Researcher: The target is a Pseudomonas Knr4/Smi1-like domain-containing protein: MNFFIKIENRQNFTYPKEFINTISTTPPIDIEPWWFIVFEEGDVNSWYDTLKKLYPKRELIPFAKFNANDDIACFDGDDNSGNPKVLIIHAYASEGWEHHGSYNNFSEWLTKAIKTHQEWEEEE

The starting binder is a nanobody: EVQLLESGGGEVQPGGSLRLSCAASGFTFSSAIMSWYRQAPGKQREWVSVILWGGSAEYAESVKGRFTISRDNAKNTLYLQMSSLRAEDTAVYYCTSYVVEIGGVLINEKYWGQGTLVTVKP

Computed backbone of the complex, before any changes:
Amino acid sequence: MNFFIKIENRQNFTYPKEFINTISTTPPIDIEPWWFIVFEEGDVNSWYDTLKKLYPKRELIPFAKFNANDDIACFDGDDNSGNPKVLIIHAYASEGWEHHGSYNNFSEWLTKAIKTHQEWEEEE
Amino acid sequence: EVQLLESGGGEVQPGGSLRLSCAASGFTFSSAIMSWYRQAPGKQREWVSVILWGGSAEYAESVKGRFTISRDNAKNTLYLQMSSLRAEDTAVYYCTSYVVEIGGVLINEKYWGQGTLVTVKP
Repeated sequence: MNFFIKIENRQNFTYPKEFINTISTTPPIDIEPWWFIVFEEGDVNSWYDTLKKLYPKRELIPFAKFNANDDIACFDGDDNSGNPKVLIIHAYASEGWEHHGSYNNFSEWLTKAIKTHQEWEEEE
Repeated sequence: EVQLLESGGGEVQPGGSLRLSCAASGFTFSSAIMSWYRQAPGKQREWVSVILWGGSAEYAESVKGRFTISRDNAKNTLYLQMSSLRAEDTAVYYCTSYVVEIGGVLINEKYWGQGTLVTVKP
């Protein structure tokens, strides 16, 4: 399995089990236009550093990107519940304008991503 | 061997209700992503609904508010409660599973049942 886990070593944050299970096989479930950030194409650490520079008041843990725009799905790294909130960040927006939506947890985000994928496939 | 067996199809009047069931075996049901698809005569197969392991669900716009997906992980069974049925709901309904785990081994495969026919008569 090709998964970057450097961020799991940060104190107080734990990736949700459902996320780990979803990406544990290669390739993970197809949810295009969303793509999980895995290895070179979606390097989690590179995006984490970029988002921290852009939005220093947030602790954003990126895990997926939207192919058609700059939207990045991020776990809220300040959520220590083990089932963190998901924030949709429009990367490179001016600070204070980046928040593009949120979900209570990974499963709620994934359910919407699957719906978006099904609608996208049906239009093809 | 992964098996998905749909049941509960039949004939119903417009405005009526049916409950479809899908009995699953051969994989770790509680970690699987479960869905319903349908195919009307002469049309492409279309997605109806999805439910994740924790109960989070989404619906195609054409059925939202009329259909409810649910799962019983203790019984390895997926359900689709259909109400306010219309002629355009006539189709073969398929249970599908995105299977993540069989016997402790992680996999990434999608499986289909054989389908159950729902007919909404005038």

Where do they meet?

Modeller: On target helices bearing Glu18, Asn21 and Ser107 through Gln118, and on the loop from Thr25 to Asp30. Numbering is sequential along each chain, with no antibody scheme. All structures and outcomes here are computed, not measured.

Researcher: What about leucine 52 to arginine and tryptophan 53 to leucine in CDR2, with tyrosine 98 to arginine in CDR3?

Modeller: That is predicted to diminish binding sharply. Originally Leu52 lies against target Ser107, Leu110 and Thr111, Trp53 against Glu18 and Leu110, and Tyr98 against Ile29. The variant cannot be placed reliably; charged arginines may suit those partly nonpolar surfaces poorly.

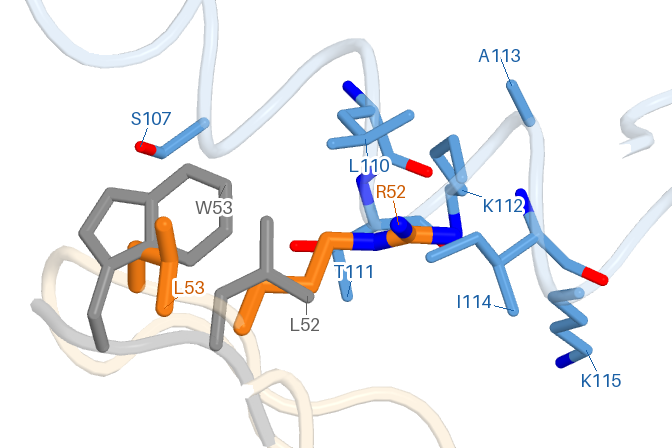
Leucine 52 to arginine and tryptophan 53 to leucine, overlaid on the earlier pose near target Leu110 and Thr111, with old side chains gray, new ones orange and target residues blue. The close-ups each come from a single predicted structure, whose polar contacts are dashed; some don't hold up in repeat predictions, and the text doesn't count them.

Researcher: And glycine 54 to serine, in CDR2?

Modeller: It is expected to enhance affinity and becomes the running best. Glycine has no steady contact and serine only grazes target Ser107, so contacts explain little.

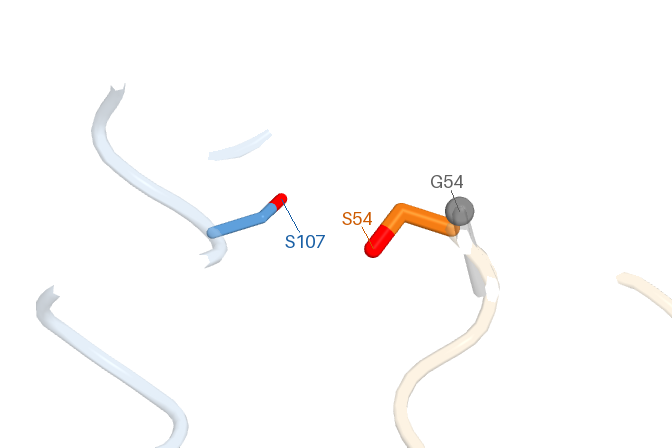
Glycine 54 to serine, beside target Ser107.

Researcher: Leucine 52 to tryptophan, tryptophan 53 to phenylalanine and leucine 106 to histidine?

Modeller: Predicted binding falls steeply, with no dependable pose. In the running best, CDR3's Leu106 rests on target Asn21 and Thr25 and bonds backbone to backbone with Thr26. Polar histidine might fit badly there, or Trp52 might crowd the target helix.

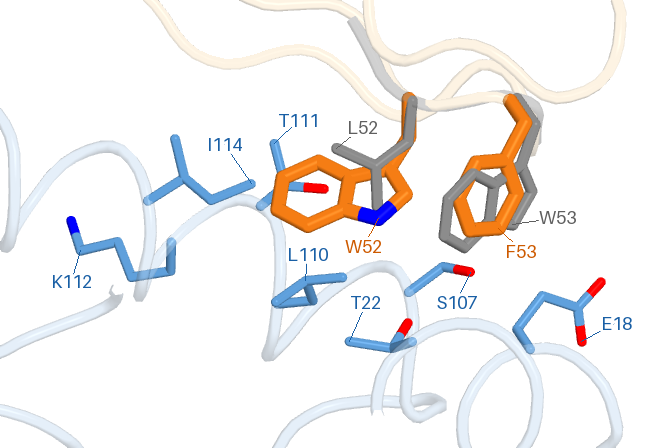
Leucine 52 to tryptophan and tryptophan 53 to phenylalanine, overlaid on the earlier pose near target Glu18 and Leu110.

Researcher: Glutamate 58 to glutamine, valine 99 to leucine and asparagine 108 to leucine?

Modeller: These are expected to reduce affinity greatly, leaving the placement uncertain. CDR2's Glu58 gives up the charge behind its salt bridge to target Lys115. In CDR3, Val99 had touched target Thr25, and Asn108 had hydrogen-bonded to the backbone of Pro27 and Pro28, which leucine's side chain cannot do. Any of the three could matter.

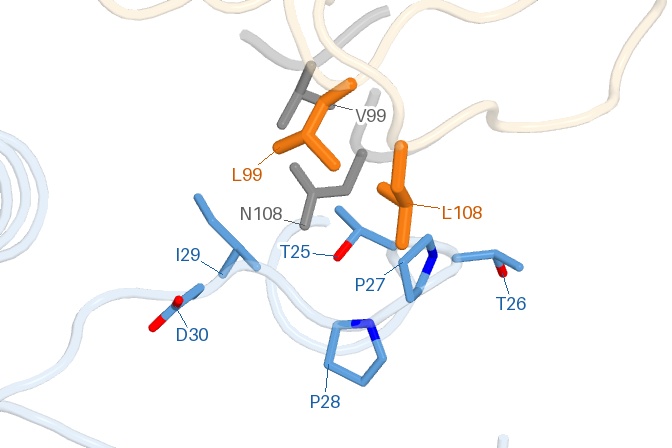
Asparagine 108 to leucine and valine 99 to leucine, overlaid on the earlier pose along target Thr25 to Asp30.

Researcher: What does tryptophan 53 to glutamine do alone?

Modeller: It is predicted to diminish binding severely, and no clear pose emerges. This design seems to depend on the large ring lying against target Glu18 and Leu110.

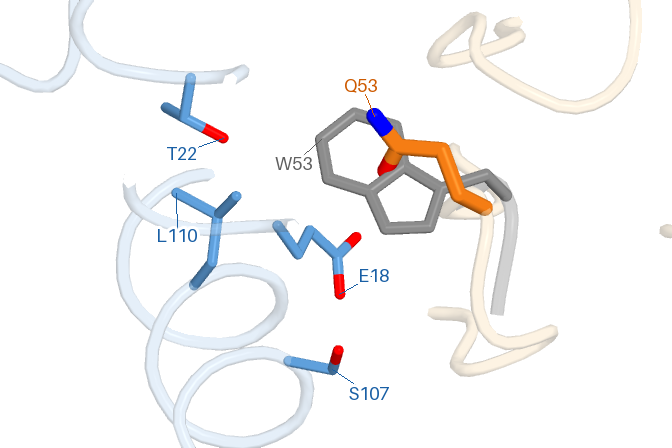
Tryptophan 53 to glutamine, near target Glu18 and Leu110.

Researcher: Leucine 52 to serine, serine 56 to alanine and asparagine 108 to tyrosine?

Modeller: Together they are predicted to boost binding, and all carry forward. Ser52 only brushes the target helix, while Ala56 loses serine's hydrogen bond to target Thr111 and sits against Ser107 and Glu108. Tyr108 keeps the backbone bond to target Thr26, spreads over Pro27, Ile29 and Asp30, and bonds to Asp30's backbone.

Elsewhere, Ser54 gains a hydrogen bond to target Ser107, and Trp53 leaves target Leu110 while gaining one to Glu18. This variant cannot apportion the credit.

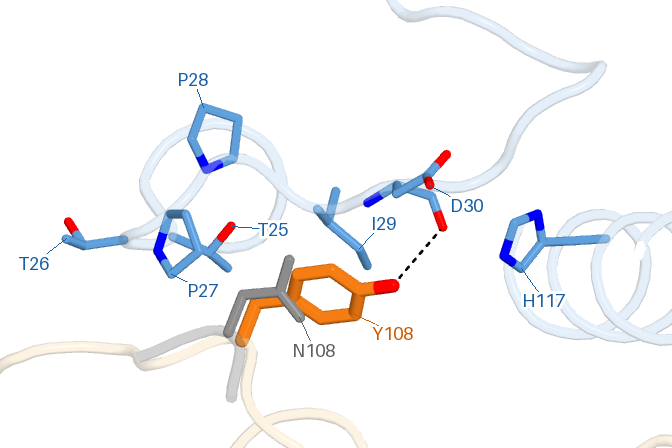
Asparagine 108 to tyrosine, near target Pro27, Ile29 and Asp30.

Researcher: And reverting tyrosine 108 to asparagine?

Modeller: Expected affinity drops sharply. Asparagine recovers its bonds to the target's Pro27 and Pro28 backbone but loses Asp30. The ring's broader coverage apparently outweighs those bonds.

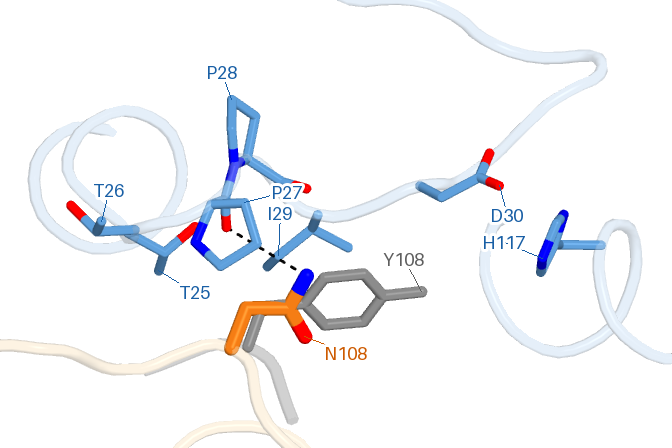
Tyrosine 108 to asparagine, along target Thr25 to Asp30.

Researcher: How about tryptophan 53 to glutamine on this running best?

Modeller: Here it is expected to enhance affinity, and it is kept. Gln53 still lies against target Glu18, while Ser52 gains a hydrogen bond to target Ser107 and Ser54 one to Glu18. Tryptophan had already left target Leu110, which may explain the reversal: in this more polar CDR2, its ring seems dispensable.

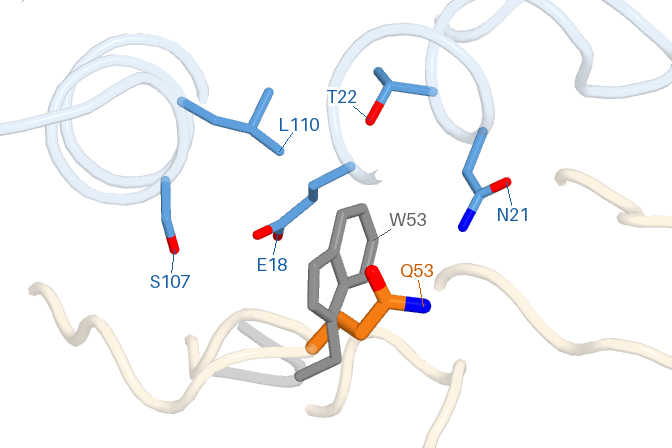
Tryptophan 53 to glutamine, near target Glu18 and Ser107.

Researcher: Glutamine 53 to leucine, tyrosine 59 to glutamine and valine 99 to serine?

Modeller: A large loss of binding is predicted. Leu53 still touches target Glu18, and Gln59 in CDR2 retains the backbone bond to target Lys115. But Ser99 lets go of target Thr25 and Tyr98 of Ile29, so weaker CDR3 packing may contribute.

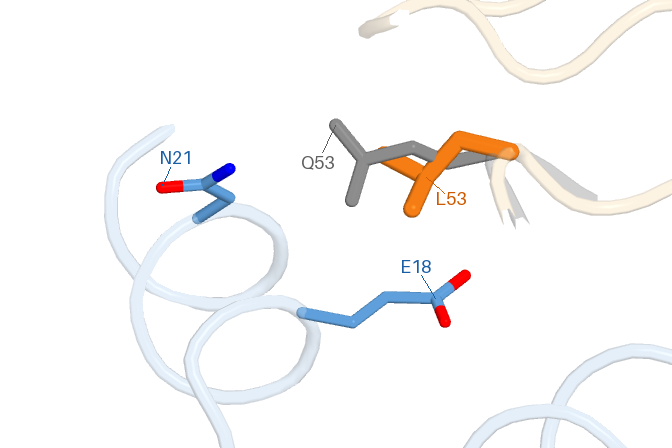
Glutamine 53 to leucine, near target Glu18 and Asn21.

Researcher: Tyrosine 108 to asparagine again, now alongside Gln53?

Modeller: That substitution is expected to reduce affinity. Contact with target Asp30 disappears again, as does Ser52's bond to target Ser107. Tyrosine is thus favored in both backgrounds.

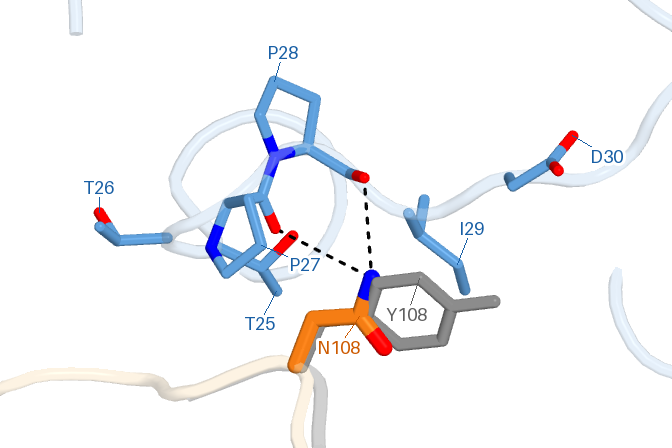
Tyrosine 108 to asparagine, near target Pro27, Ile29 and Asp30.

Researcher: Alanine 56 to leucine, tyrosine 98 to phenylalanine and tyrosine 108 to arginine?

Modeller: The combination is predicted to diminish binding greatly. With no trustworthy pose, the cause is unclear. Flexible, charged arginine may replace the ring on the target loop poorly, and Leu56 adds bulk beside target Ser107 and Glu108.

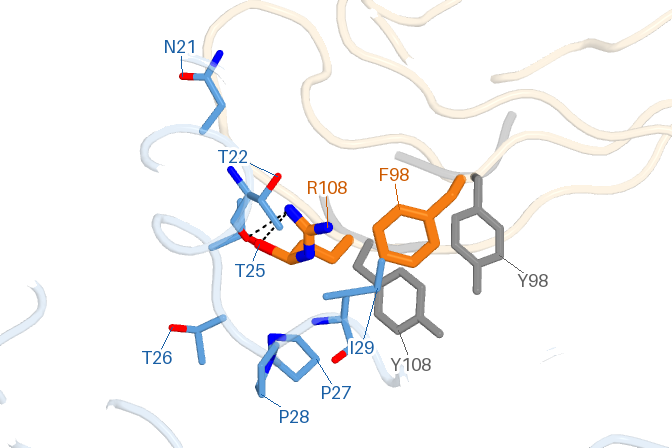
Tyrosine 108 to arginine and tyrosine 98 to phenylalanine, near target Thr25 to Ile29.

Researcher: Alanine 56 to tyrosine, tyrosine 98 to phenylalanine and valine 99 to serine?

Modeller: Reduced affinity is expected. Tyr56 reaches further, to target Asn105 and Thr111, and Phe98 adds target Ile31 to Ile29 and Ile114. Yet Ser99 loses target Thr25, and binder Val50 loses Thr111. The added contacts apparently fail to make up for that packing.

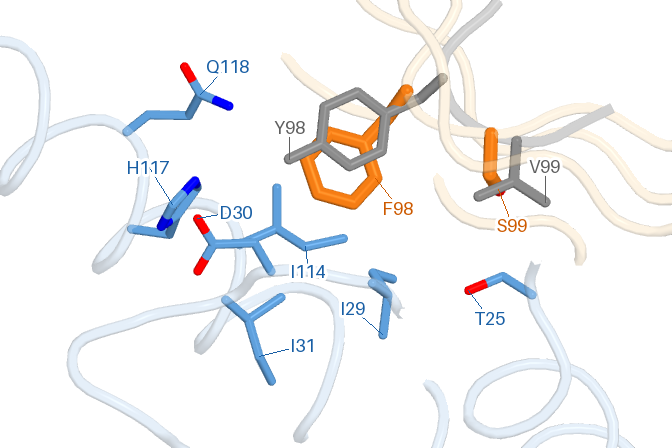
Tyrosine 98 to phenylalanine and valine 99 to serine, near target Thr25, Ile29 and Ile114.

Researcher: Isoleucine 33 to threonine in CDR1, serine 52 to arginine and tyrosine 108 to valine?

Modeller: Modelled binding is far weaker, with no settled placement. Ile33 only skims target Leu110 and Ile114. Arginine probably cannot reproduce Ser52's short bond to target Ser107, and valine lacks tyrosine's reach along the loop.

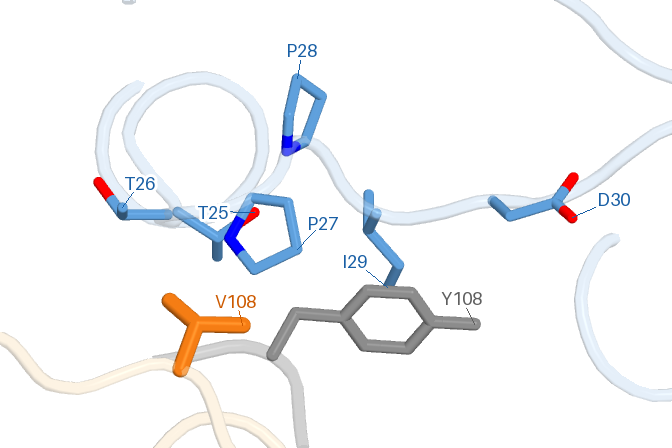
Tyrosine 108 to valine, overlaid on the earlier pose along target Thr25 to Asp30.

Researcher: Valine 50 to alanine, alanine 56 to serine and glutamate 58 to isoleucine, all in CDR2?

Modeller: They are expected to reduce affinity sharply, and the pose is unresolved. Ala50 offers less surface to target Thr111 and Ile114, and Ile58 cannot form the salt bridge to target Lys115. Both are plausible causes, though neither is isolated.

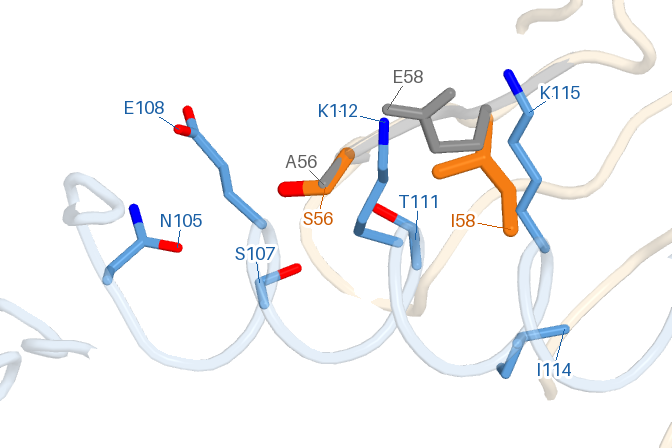
Glutamate 58 to isoleucine and alanine 56 to serine, overlaid on the earlier pose near target Ser107, Thr111 and Lys115.

Researcher: Glutamine 53 to threonine, glutamate 58 to aspartate and tyrosine 108 to asparagine?

Modeller: This variant is predicted to diminish binding greatly. Thr53 hardly reaches target Glu18, Asp58 keeps the salt bridge but loses target Lys112, and Asn108 loses target Asp30. The binder's Ser52 and Ser54 also lose their bonds to Ser107 and Glu18, respectively. The shorter side chains may simply lack reach.

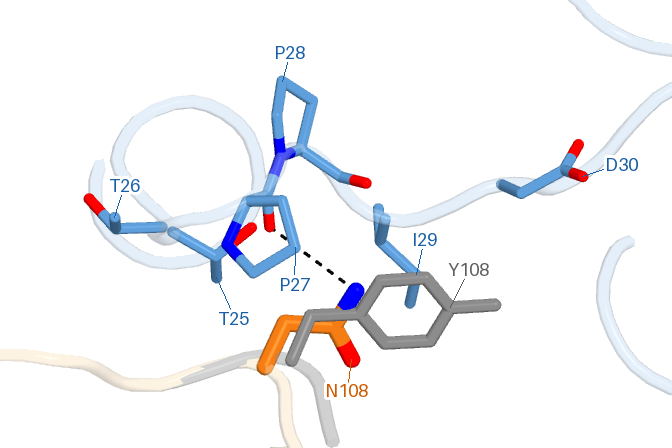
Tyrosine 108 to asparagine, beside target Thr25 to Asp30.

Researcher: Which design is best overall?

Modeller: The one carrying Ser52, Gln53, Ser54, Ala56 and Tyr108, predicted to bind far better than the start: EVQLLESGGGEVQPGGSLRLSCAASGFTFSSAIMSWYRQAPGKQREWVSVISQSGAAEYAESVKGRFTISRDNAKNTLYLQMSSLRAEDTAVYYCTSYVVEIGGVLIYEKYWGQGTLVTVKP

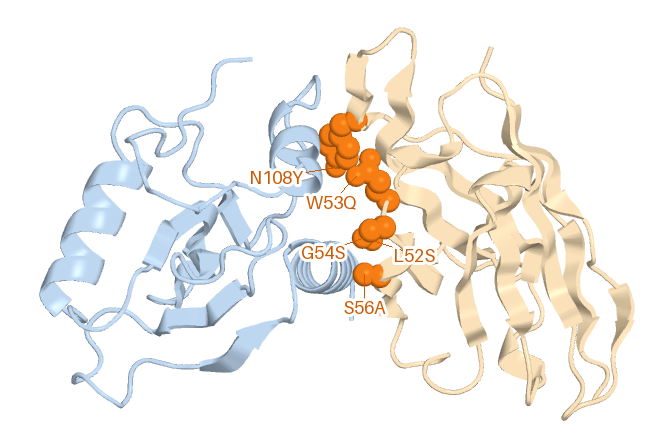
The final complex, with the target pale blue, the binder pale orange and side chains that differ from the start as orange spheres.

Researcher: What does this target want from a binder?

Modeller: The predictions favor CDR3 packing along the target loop, most clearly through tyrosine at 108, alongside Tyr98 and nonpolar Val99 and Leu106. In CDR2 they favor small residues at 52, 54 and 56, with the serines bonding to target Ser107 and Glu18. Glutamine at 53 is favored only in the remodelled design. Val50 covers target Thr111 and Ile114, while a long, acidic Glu58 pairs with target Lys115. Framework Tyr37, Trp47 and Glu61 also meet that helix, though their importance is untested.

The predictions argue against asparagine at 108. Less certainly, since these substitutions come in groups, they also disfavor bulk at 52 or 56, serine at 99, and shortening or neutralizing Glu58.